The target was a carrier domain-containing protein from Gammaproteobacteria, and the sequence used may represent only one of its domains. The binding site was largely helical, with nonpolar side chains bordered by acidic ones, and extended onto the N-terminal segment and a loop between helices. The binder was a nanobody of 121 residues.

Target sequence: MCFKAGNDELDTVKNLMLMALRAAIAQALDVEMDELEPEQRLVEDLAMDADKRAELVELIADTFDGLTLDLDALETIGQIYEAVVLEEFRDLEAQAAATGELAA

Starting nanobody: QVQLVESGGGLVQAGGSLRLSCAASGYTSSHKIDGWFRQAPGKEREGVAAMIIGTGITLYADSVKGRFTISRDKGKNTVYLQMDSLKPEDTATYYCAALRFGRGPGSALQWGQGTQVTVSS

Structure prediction before any mutation:
Amino acid sequence: MCFKAGNDELDTVKNLMLMALRAAIAQALDVEMDELEPEQRLVEDLAMDADKRAELVELIADTFDGLTLDLDALETIGQIYEAVVLEEFRDLEAQAAATGELAA
Amino acid sequence: QVQLVESGGGLVQAGGSLRLSCAASGYTSSHKIDGWFRQAPGKEREGVAAMIIGTGITLYADSVKGRFTISRDKGKNTVYLQMDSLKPEDTATYYCAALRFGRGPGSALQWGQGTQVTVSS
Repeated sequence: MCFKAGNDELDTVKNLMLMALRAAIAQALDVEMDELEPEQRLVEDLAMDADKRAELVELIADTFDGLTLDLDALETIGQIYEAVVLEEFRDLEAQAAATGELAA
Repeated sequence: QVQLVESGGGLVQAGGSLRLSCAASGYTSSHKIDGWFRQAPGKEREGVAAMIIGTGITLYADSVKGRFTISRDKGKNTVYLQMDSLKPEDTATYYCAALRFGRGPGSALQWGQGTQVTVSS
């Protein structure tokens, strides 16, 4: 898998966020990043238990400046991606509107 | 503002090694990821390696896994890219990047000016 800078700074931030999130999930669930697919279910397909859940919550919070997810409400890898990206891009878009530019 | 200065690039024979350094200043508590990207002439800039600060989680492009190692010296606010078993296709300008996450104003991504790595066959 190859990650790349996007066409602008926001795309690059998104790509790096998603790569960081995949790495955190892979570490917590003891799998390779290449093995992660959005349709996979955390408990049934990836064998997430309470210890792995706690580690994943901590890694996400450390990575995304205190972001707290309710993983019990999320079933799949893709739902984690959506929850994190939506929350983090909402904050970045609000910053861009207030300053006139997301990242100069 | 974070400021990034890369060093350590140069000309090296295939199979050789180089260690790139990125001296960083102006870090804040919201600075979360150090990364290395590269761009060869006529190609898009691509990610090479990144490290999540605090956790130490690393990520690598498939093309460099097992050959390149990202590391960080907390005492000097310096990030390194150890590049072993170099190939001509690794020839590129290498850029250091710093990324912040957070719920505040400011630029999320900062780039260095780049350092050239040329690998001869």

All structures, and the direction of every change in binding, came from computation and were not checked by experiment. Residues are numbered sequentially along each chain, without an antibody numbering scheme. Each trial mutated the best nanobody so far, termed the parent, and was compared with it.

Trial 1 introduced Thr58→Met in CDR2, where the threonine had no persistent contact with the target. Predicted binding was essentially unchanged, and the parent was retained. Methionine found no partner either, suggesting that this position contributed little to the interface.

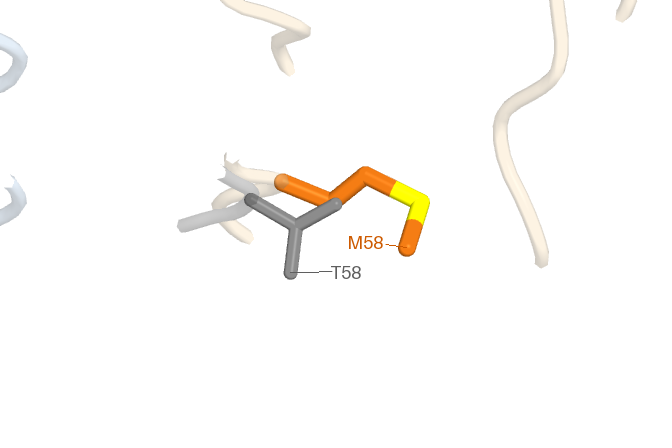
Thr58→Met, with the old side chain in gray and the new in orange; target residues, blue in these close-ups, are too distant to appear here. Only one of the repeated predictions is pictured each time, with dashes for its possible hydrogen bonds; only those that persist from model to model count as bonds in the text.

Trial 2 combined Pro105→Ile + Ala108→Asp + Leu109→Met in CDR3. Pro105 had grazed target Gln95, and Ala108 target Glu9, Val13 and Leu92, while Leu109 packed against target Glu9 and Thr12 and hydrogen-bonded to Glu9 through its backbone. The set was predicted to be neutral and was not adopted. Ile105 made no lasting contact, Asp108 only brushed Glu9, and Met109 kept the backbone bond while exchanging Thr12 for target Leu16. Nanobody Arg103 traded its salt bridge with target Asp91 for a hydrogen bond to the backbone of target Gly66, and nanobody Ser107 lost its bond to Glu9, so the changes may have offset one another.

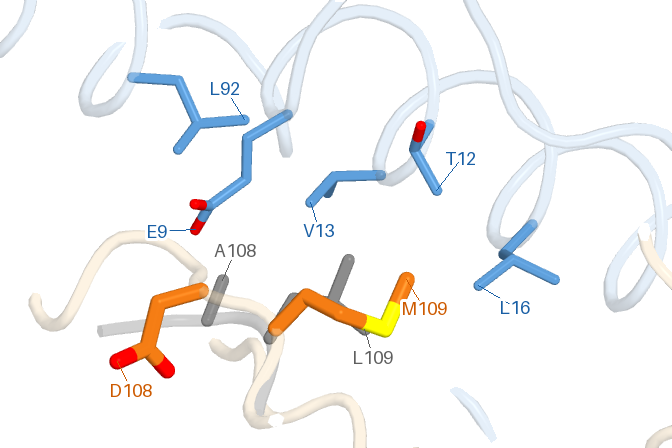
Leu109→Met and Ala108→Asp beside target Glu9, Thr12, Val13, Leu16 and Leu92.

Trial 3 tested Ile57→Ser + Leu99→Arg + Gly102→Asn. Ile57 in CDR2 had rested on target Ala23, Gln27 and Leu59; in CDR3, Leu99 covered target Val13 and Leu16, and Gly102 lay loosely against target Asp65, Glu88, Asp91 and Gln95. A predicted loss followed, and the variant was discarded. The complex could not be modelled reliably. Replacing two hydrophobic contacts with polar or charged groups was a plausible cause, although the mutations were not separated.

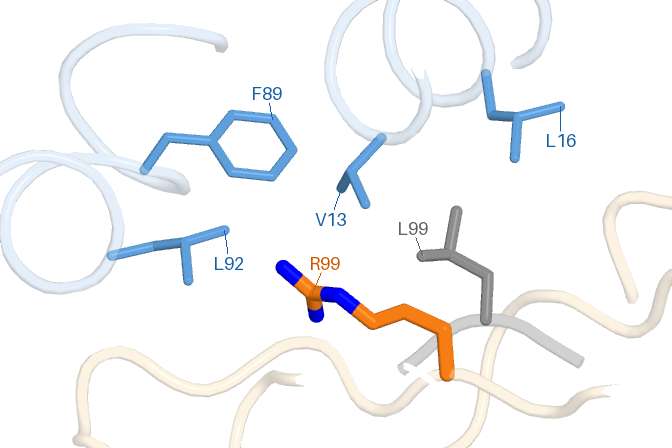
Leu99→Arg with target Val13, Leu16, Phe89 and Leu92.

In trial 4, Ile52→Val shortened a CDR2 side chain that packed against target Ala20 and Thr63. Neither a gain nor a loss was predicted, so isoleucine stayed. Valine reached both residues only marginally, and nanobody Leu59 lost contact with target Ala23, but this parent appeared to tolerate the looser fit.

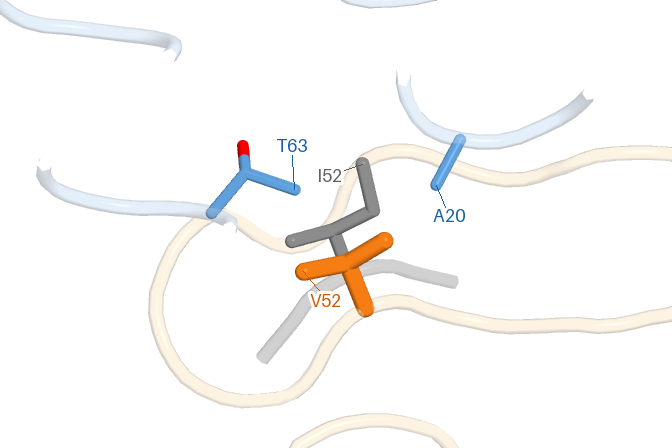
Ile52→Val next to target Ala20 and Thr63.

Trial 5 paired Ser107→Val + Leu109→Ile in CDR3. The serine had hydrogen-bonded to target Glu9, and the leucine lay on target Glu9 and Thr12. The pair produced a predicted gain and became the parent. Val107 packed against target Val13 and Leu92, while Ile109 preserved the leucine's contacts, including the backbone bond, and added Val13. Greater coverage of this nonpolar patch probably outweighed the loss of the serine's bond and of the contact between nanobody Trp111 and Thr12.

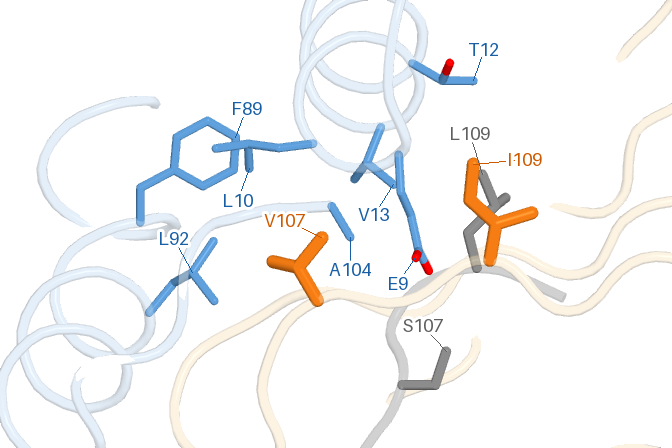
Ser107→Val and Leu109→Ile among target Glu9, Thr12, Val13 and Leu92.

Trial 6 made Ile33→Phe in CDR1, at a residue in contact with target Leu16. This gave a predicted loss and was not kept. The ring reached only the same leucine, and the backbone bond from nanobody Ile109 to target Glu9 disappeared, perhaps because the added bulk shifted the neighboring CDR3.

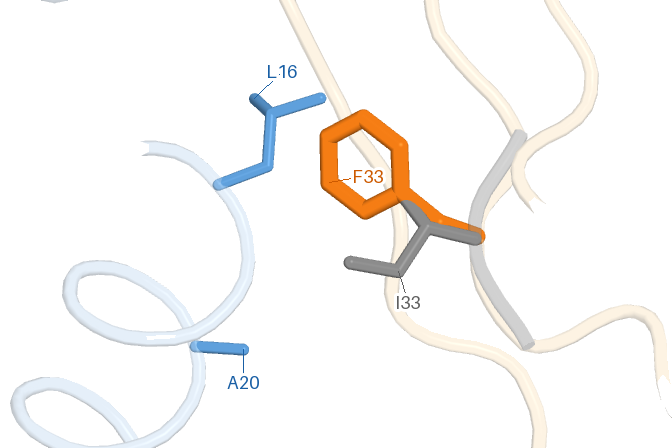
Ile33→Phe near target Leu16 and Ala20.

Trial 7 brought together Lys32→Tyr + Phe101→Tyr + Val107→Gln. Lys32 in CDR1 had lightly touched target Thr63 and Asp65, Phe101 in CDR3 sat on target Met17 and Phe64, and Val107 on target Val13 and Leu92. The outcome was a predicted loss, leaving the parent in place. No dependable binding geometry emerged. Polar groups on two greasy patches, or removal of a positive charge near Asp65, could each have contributed.

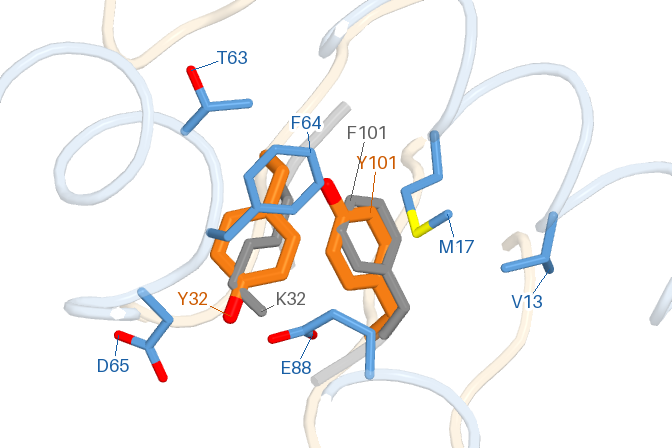
Phe101→Tyr and Lys32→Tyr with target Met17, Thr63, Phe64 and Asp65.

Trial 8 examined Val107→Pro, replacing the valine that lay against target Val13 and Leu92. A gain was predicted, and proline was carried forward. It retained both contacts and added target Glu88 and Phe89. Its compact ring probably suited this mostly nonpolar surface and may also have restrained the loop.

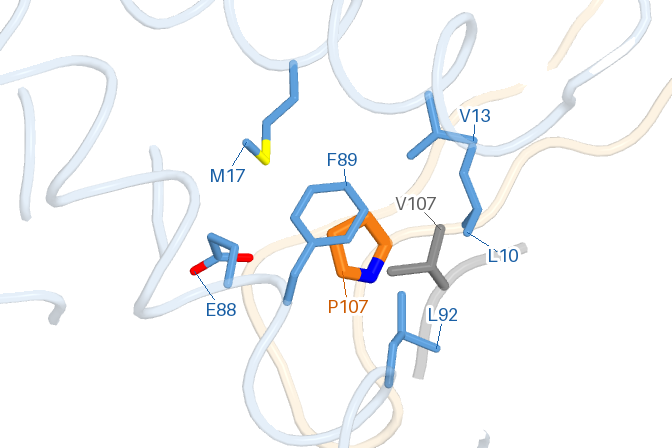
Val107→Pro facing target Val13, Glu88, Phe89 and Leu92.

Trial 9 introduced Gly102→Tyr, where the glycine backbone now hydrogen-bonded to target Glu88. The predicted loss was large, and the mutation was rejected. Tyrosine lacked that bond and only skimmed target Leu92, suggesting that the loop had rearranged without finding a seat for the ring. New interactions of nanobody Arg103 with Glu88 and of the nanobody Ala108 backbone with target Glu9 did not compensate.

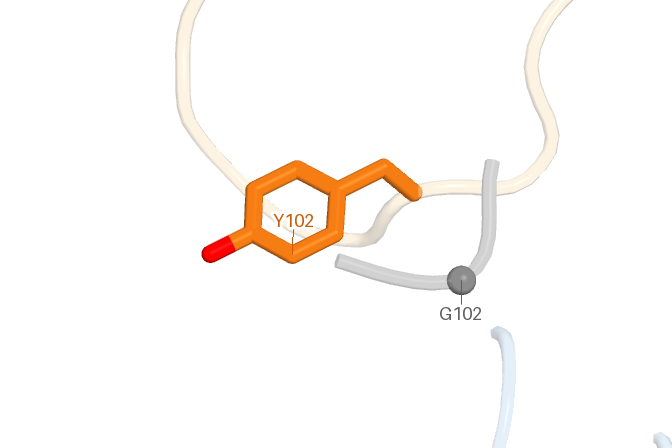
Gly102→Tyr, with the old binder superposed on the new pose and no target residue near enough to draw.

In trial 10, Ala108→Leu enlarged a CDR3 residue that just reached target Val13. The variant was set aside after a predicted loss. Leucine did pack against target Leu10 and Val13, but the bond from nanobody Gly102 to target Glu88 was lost. In this parent, the extra packing may have come at the expense of the fit elsewhere in the loop.

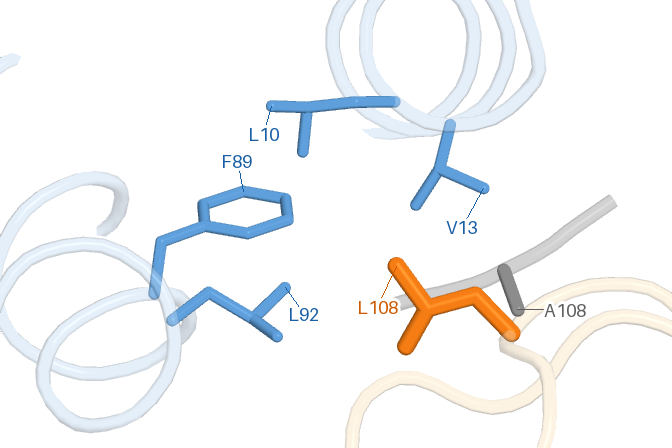
Ala108→Leu with target Leu10, Val13, Phe89 and Leu92.

Trial 11 placed Gly54→Val in CDR2, at a position without a stable target contact. It yielded a predicted gain and supplied the next parent. Valine packed against target Asp62, while nanobody Thr55 and Ile57 gained contacts with target Ala23 and Met33, respectively, and the nanobody Arg103 backbone bonded to target Asp65. The added side chain seemed to seat CDR2 more fully against the target.

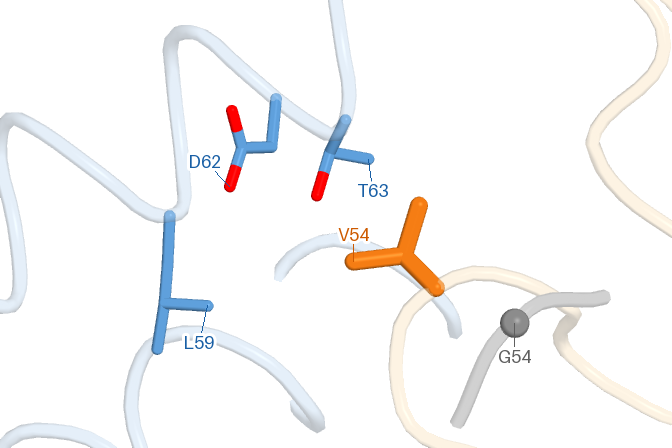
Gly54→Val near target Leu59, Asp62 and Thr63, with the old binder superposed on the new pose.

Trial 12 tested Phe101→Ile, removing a ring that spanned target Met17, Thr63 and Phe64. Phenylalanine was retained, as the change brought a predicted loss. Isoleucine reached only Phe64, and nanobody Lys32, Phe37 and Thr55 lost their respective interactions with target Thr63, Leu16 and Ala23. Hydrophobicity alone was apparently insufficient without the breadth of the ring.

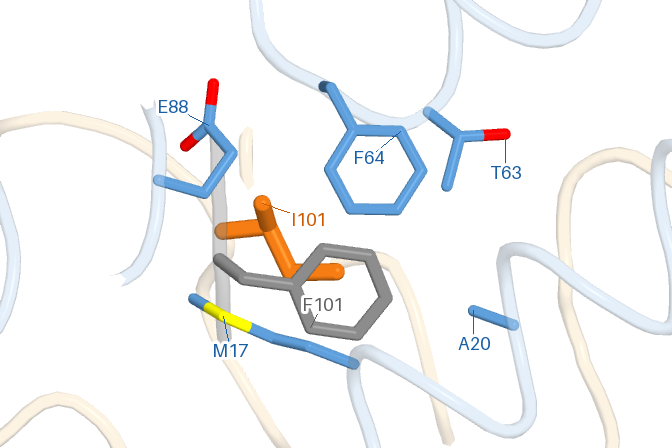
Phe101→Ile beside target Met17, Thr63 and Phe64.

Trial 13 returned to Ile52→Val, in a parent whose isoleucine packed on target Ala20. Here a loss was predicted, and the parent stood. Valine still met Ala20, but nanobody Thr55 left target Ala23. With Val54 nearby, the fit of CDR2 may have become more dependent on the longer side chain.

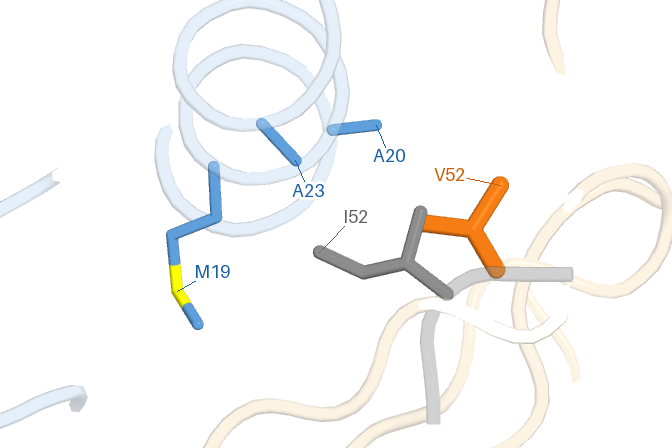
Ile52→Val with target Met19, Ala20 and Ala23.

Trial 14 repeated Ala108→Leu, the alanine still making only glancing contact with target Val13. It registered a predicted loss and was dropped. Leucine engaged Val13 no more closely, and nanobody Lys32 gained a hydrogen bond to the backbone of target Asp62. These contacts did not explain the loss.

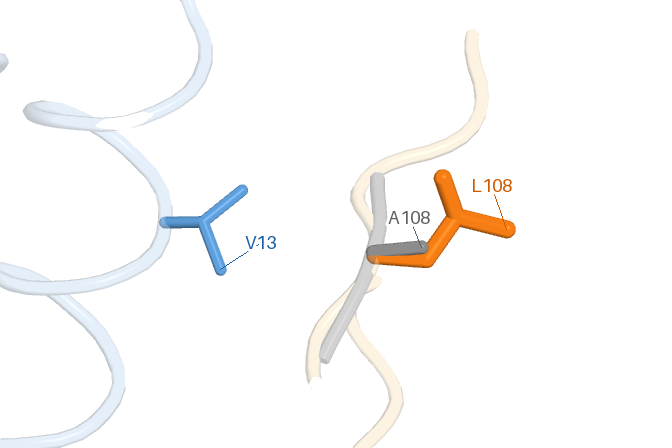
Ala108→Leu next to target Val13.

Trial 15 combined Leu99→Ile + Gly102→Arg + Ala108→Leu in CDR3. Leu99 had packed on target Leu16, the Gly102 backbone bonded to target Glu88, and Ala108 grazed target Val13. Together they gave a predicted gain, and all three entered the parent. Ile99 kept Leu16, Arg102 lay against target Asp65 and formed a salt bridge with Glu88, and Leu108 packed on target Glu9, Val13 and Leu92. Contacts shifted elsewhere too, including a new backbone bond between nanobody Tyr60 and target Phe3. Arginine's positive charge suited its acidic neighbors and may have let the loop accommodate the previously unfavorable leucine, but no variant isolated its effect.

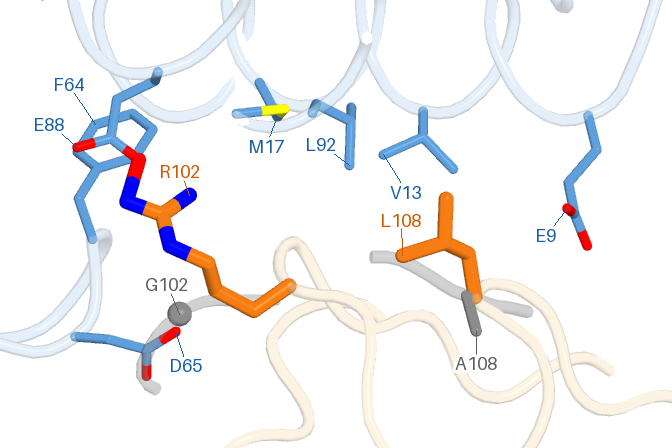
Gly102→Arg and Ala108→Leu with target Glu9, Val13, Asp65, Glu88 and Leu92, the old binder superposed on the new pose.

Trial 16 made the reversion Ile109→Leu, at a residue that contacted target Glu9, Thr12 and Val13. A large predicted loss ruled it out. Leucine kept its backbone bond to Glu9 but no longer reached Val13, and the bond between nanobody Tyr60 and target Phe3 was lost. Neither leucine nor methionine had packed on Val13 from this position, which suggested that isoleucine's branching close to the backbone mattered.

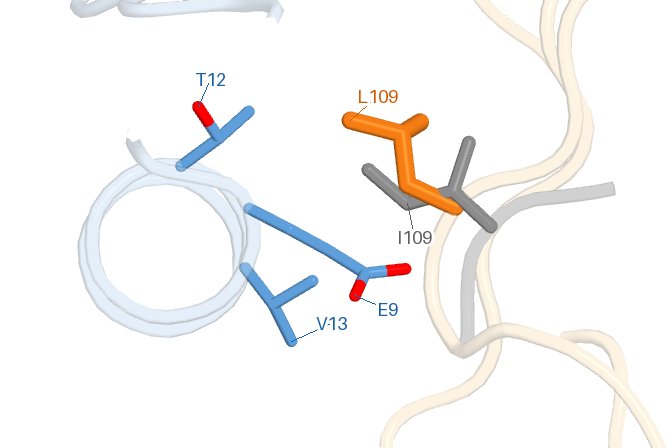
Ile109→Leu against target Glu9, Thr12 and Val13.

Trial 17 applied Ile52→Val to the current parent, where the isoleucine still lay on target Ala20. The result was a large predicted loss, and isoleucine remained. Valine kept Ala20 and the nanobody Leu108 backbone gained a bond to target Glu9, but nanobody Leu59 and Tyr60 lost their hold on target Phe3, and nanobody Phe101 left target Thr63. One methyl group thus seemed to support distant contacts, more so as the interface developed.

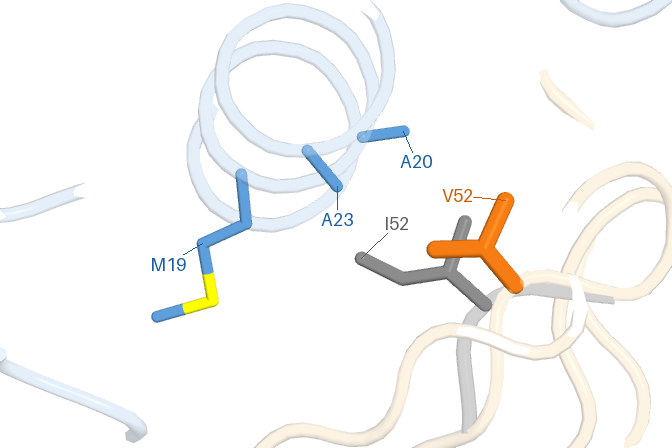
Ile52→Val alongside target Met19, Ala20 and Ala23.

The best design overall was that of trial 15, which differed from the start by Gly54→Val + Leu99→Ile + Gly102→Arg + Ser107→Pro + Ala108→Leu + Leu109→Ile. It showed a large predicted gain over the starting nanobody, and its interface was modelled with confidence.

Final nanobody: QVQLVESGGGLVQAGGSLRLSCAASGYTSSHKIDGWFRQAPGKEREGVAAMIIVTGITLYADSVKGRFTISRDKGKNTVYLQMDSLKPEDTATYYCAAIRFRRGPGPLIQWGQGTQVTVSS

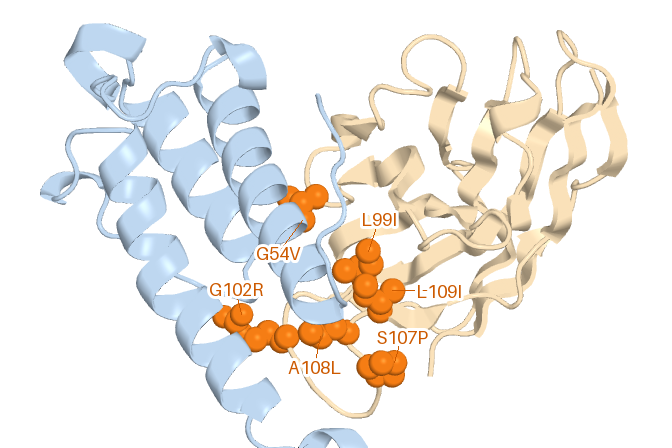
The final complex, with the target in pale blue, the nanobody in pale orange and side chains that differ from the start as orange spheres.

The predictions favored closely fitted nonpolar side chains over the target's helices. In the nanobody, these were Ile109 on target Thr12 and Val13, Ile33 and Ile99 on target Leu16, Ile52 on target Ala20, and the ring of Phe101 across target Met17, Thr63 and Phe64. Nanobody Val54 extended the interface to target Asp62. Proline was preferred at nanobody position 107, although it was not among the final model's main contacts, and Leu108 was favored only together with Ile99 and Arg102. At the acidic edge, the best design placed nanobody Lys32 and Arg102 in salt bridges with target Asp65 and Glu88, respectively, while backbone bonds from nanobody Tyr60 and Ile109 secured target Phe3 and Glu9.

The predictions argued against aromatic replacements at nanobody positions 33 and 102, and against combinations that put polar groups on the hydrophobic patches. Once the surrounding fit had developed, they also disfavored even conservative substitutions of nanobody Ile52, Phe101 and Ile109, where side-chain shape appeared to matter as much as hydrophobicity.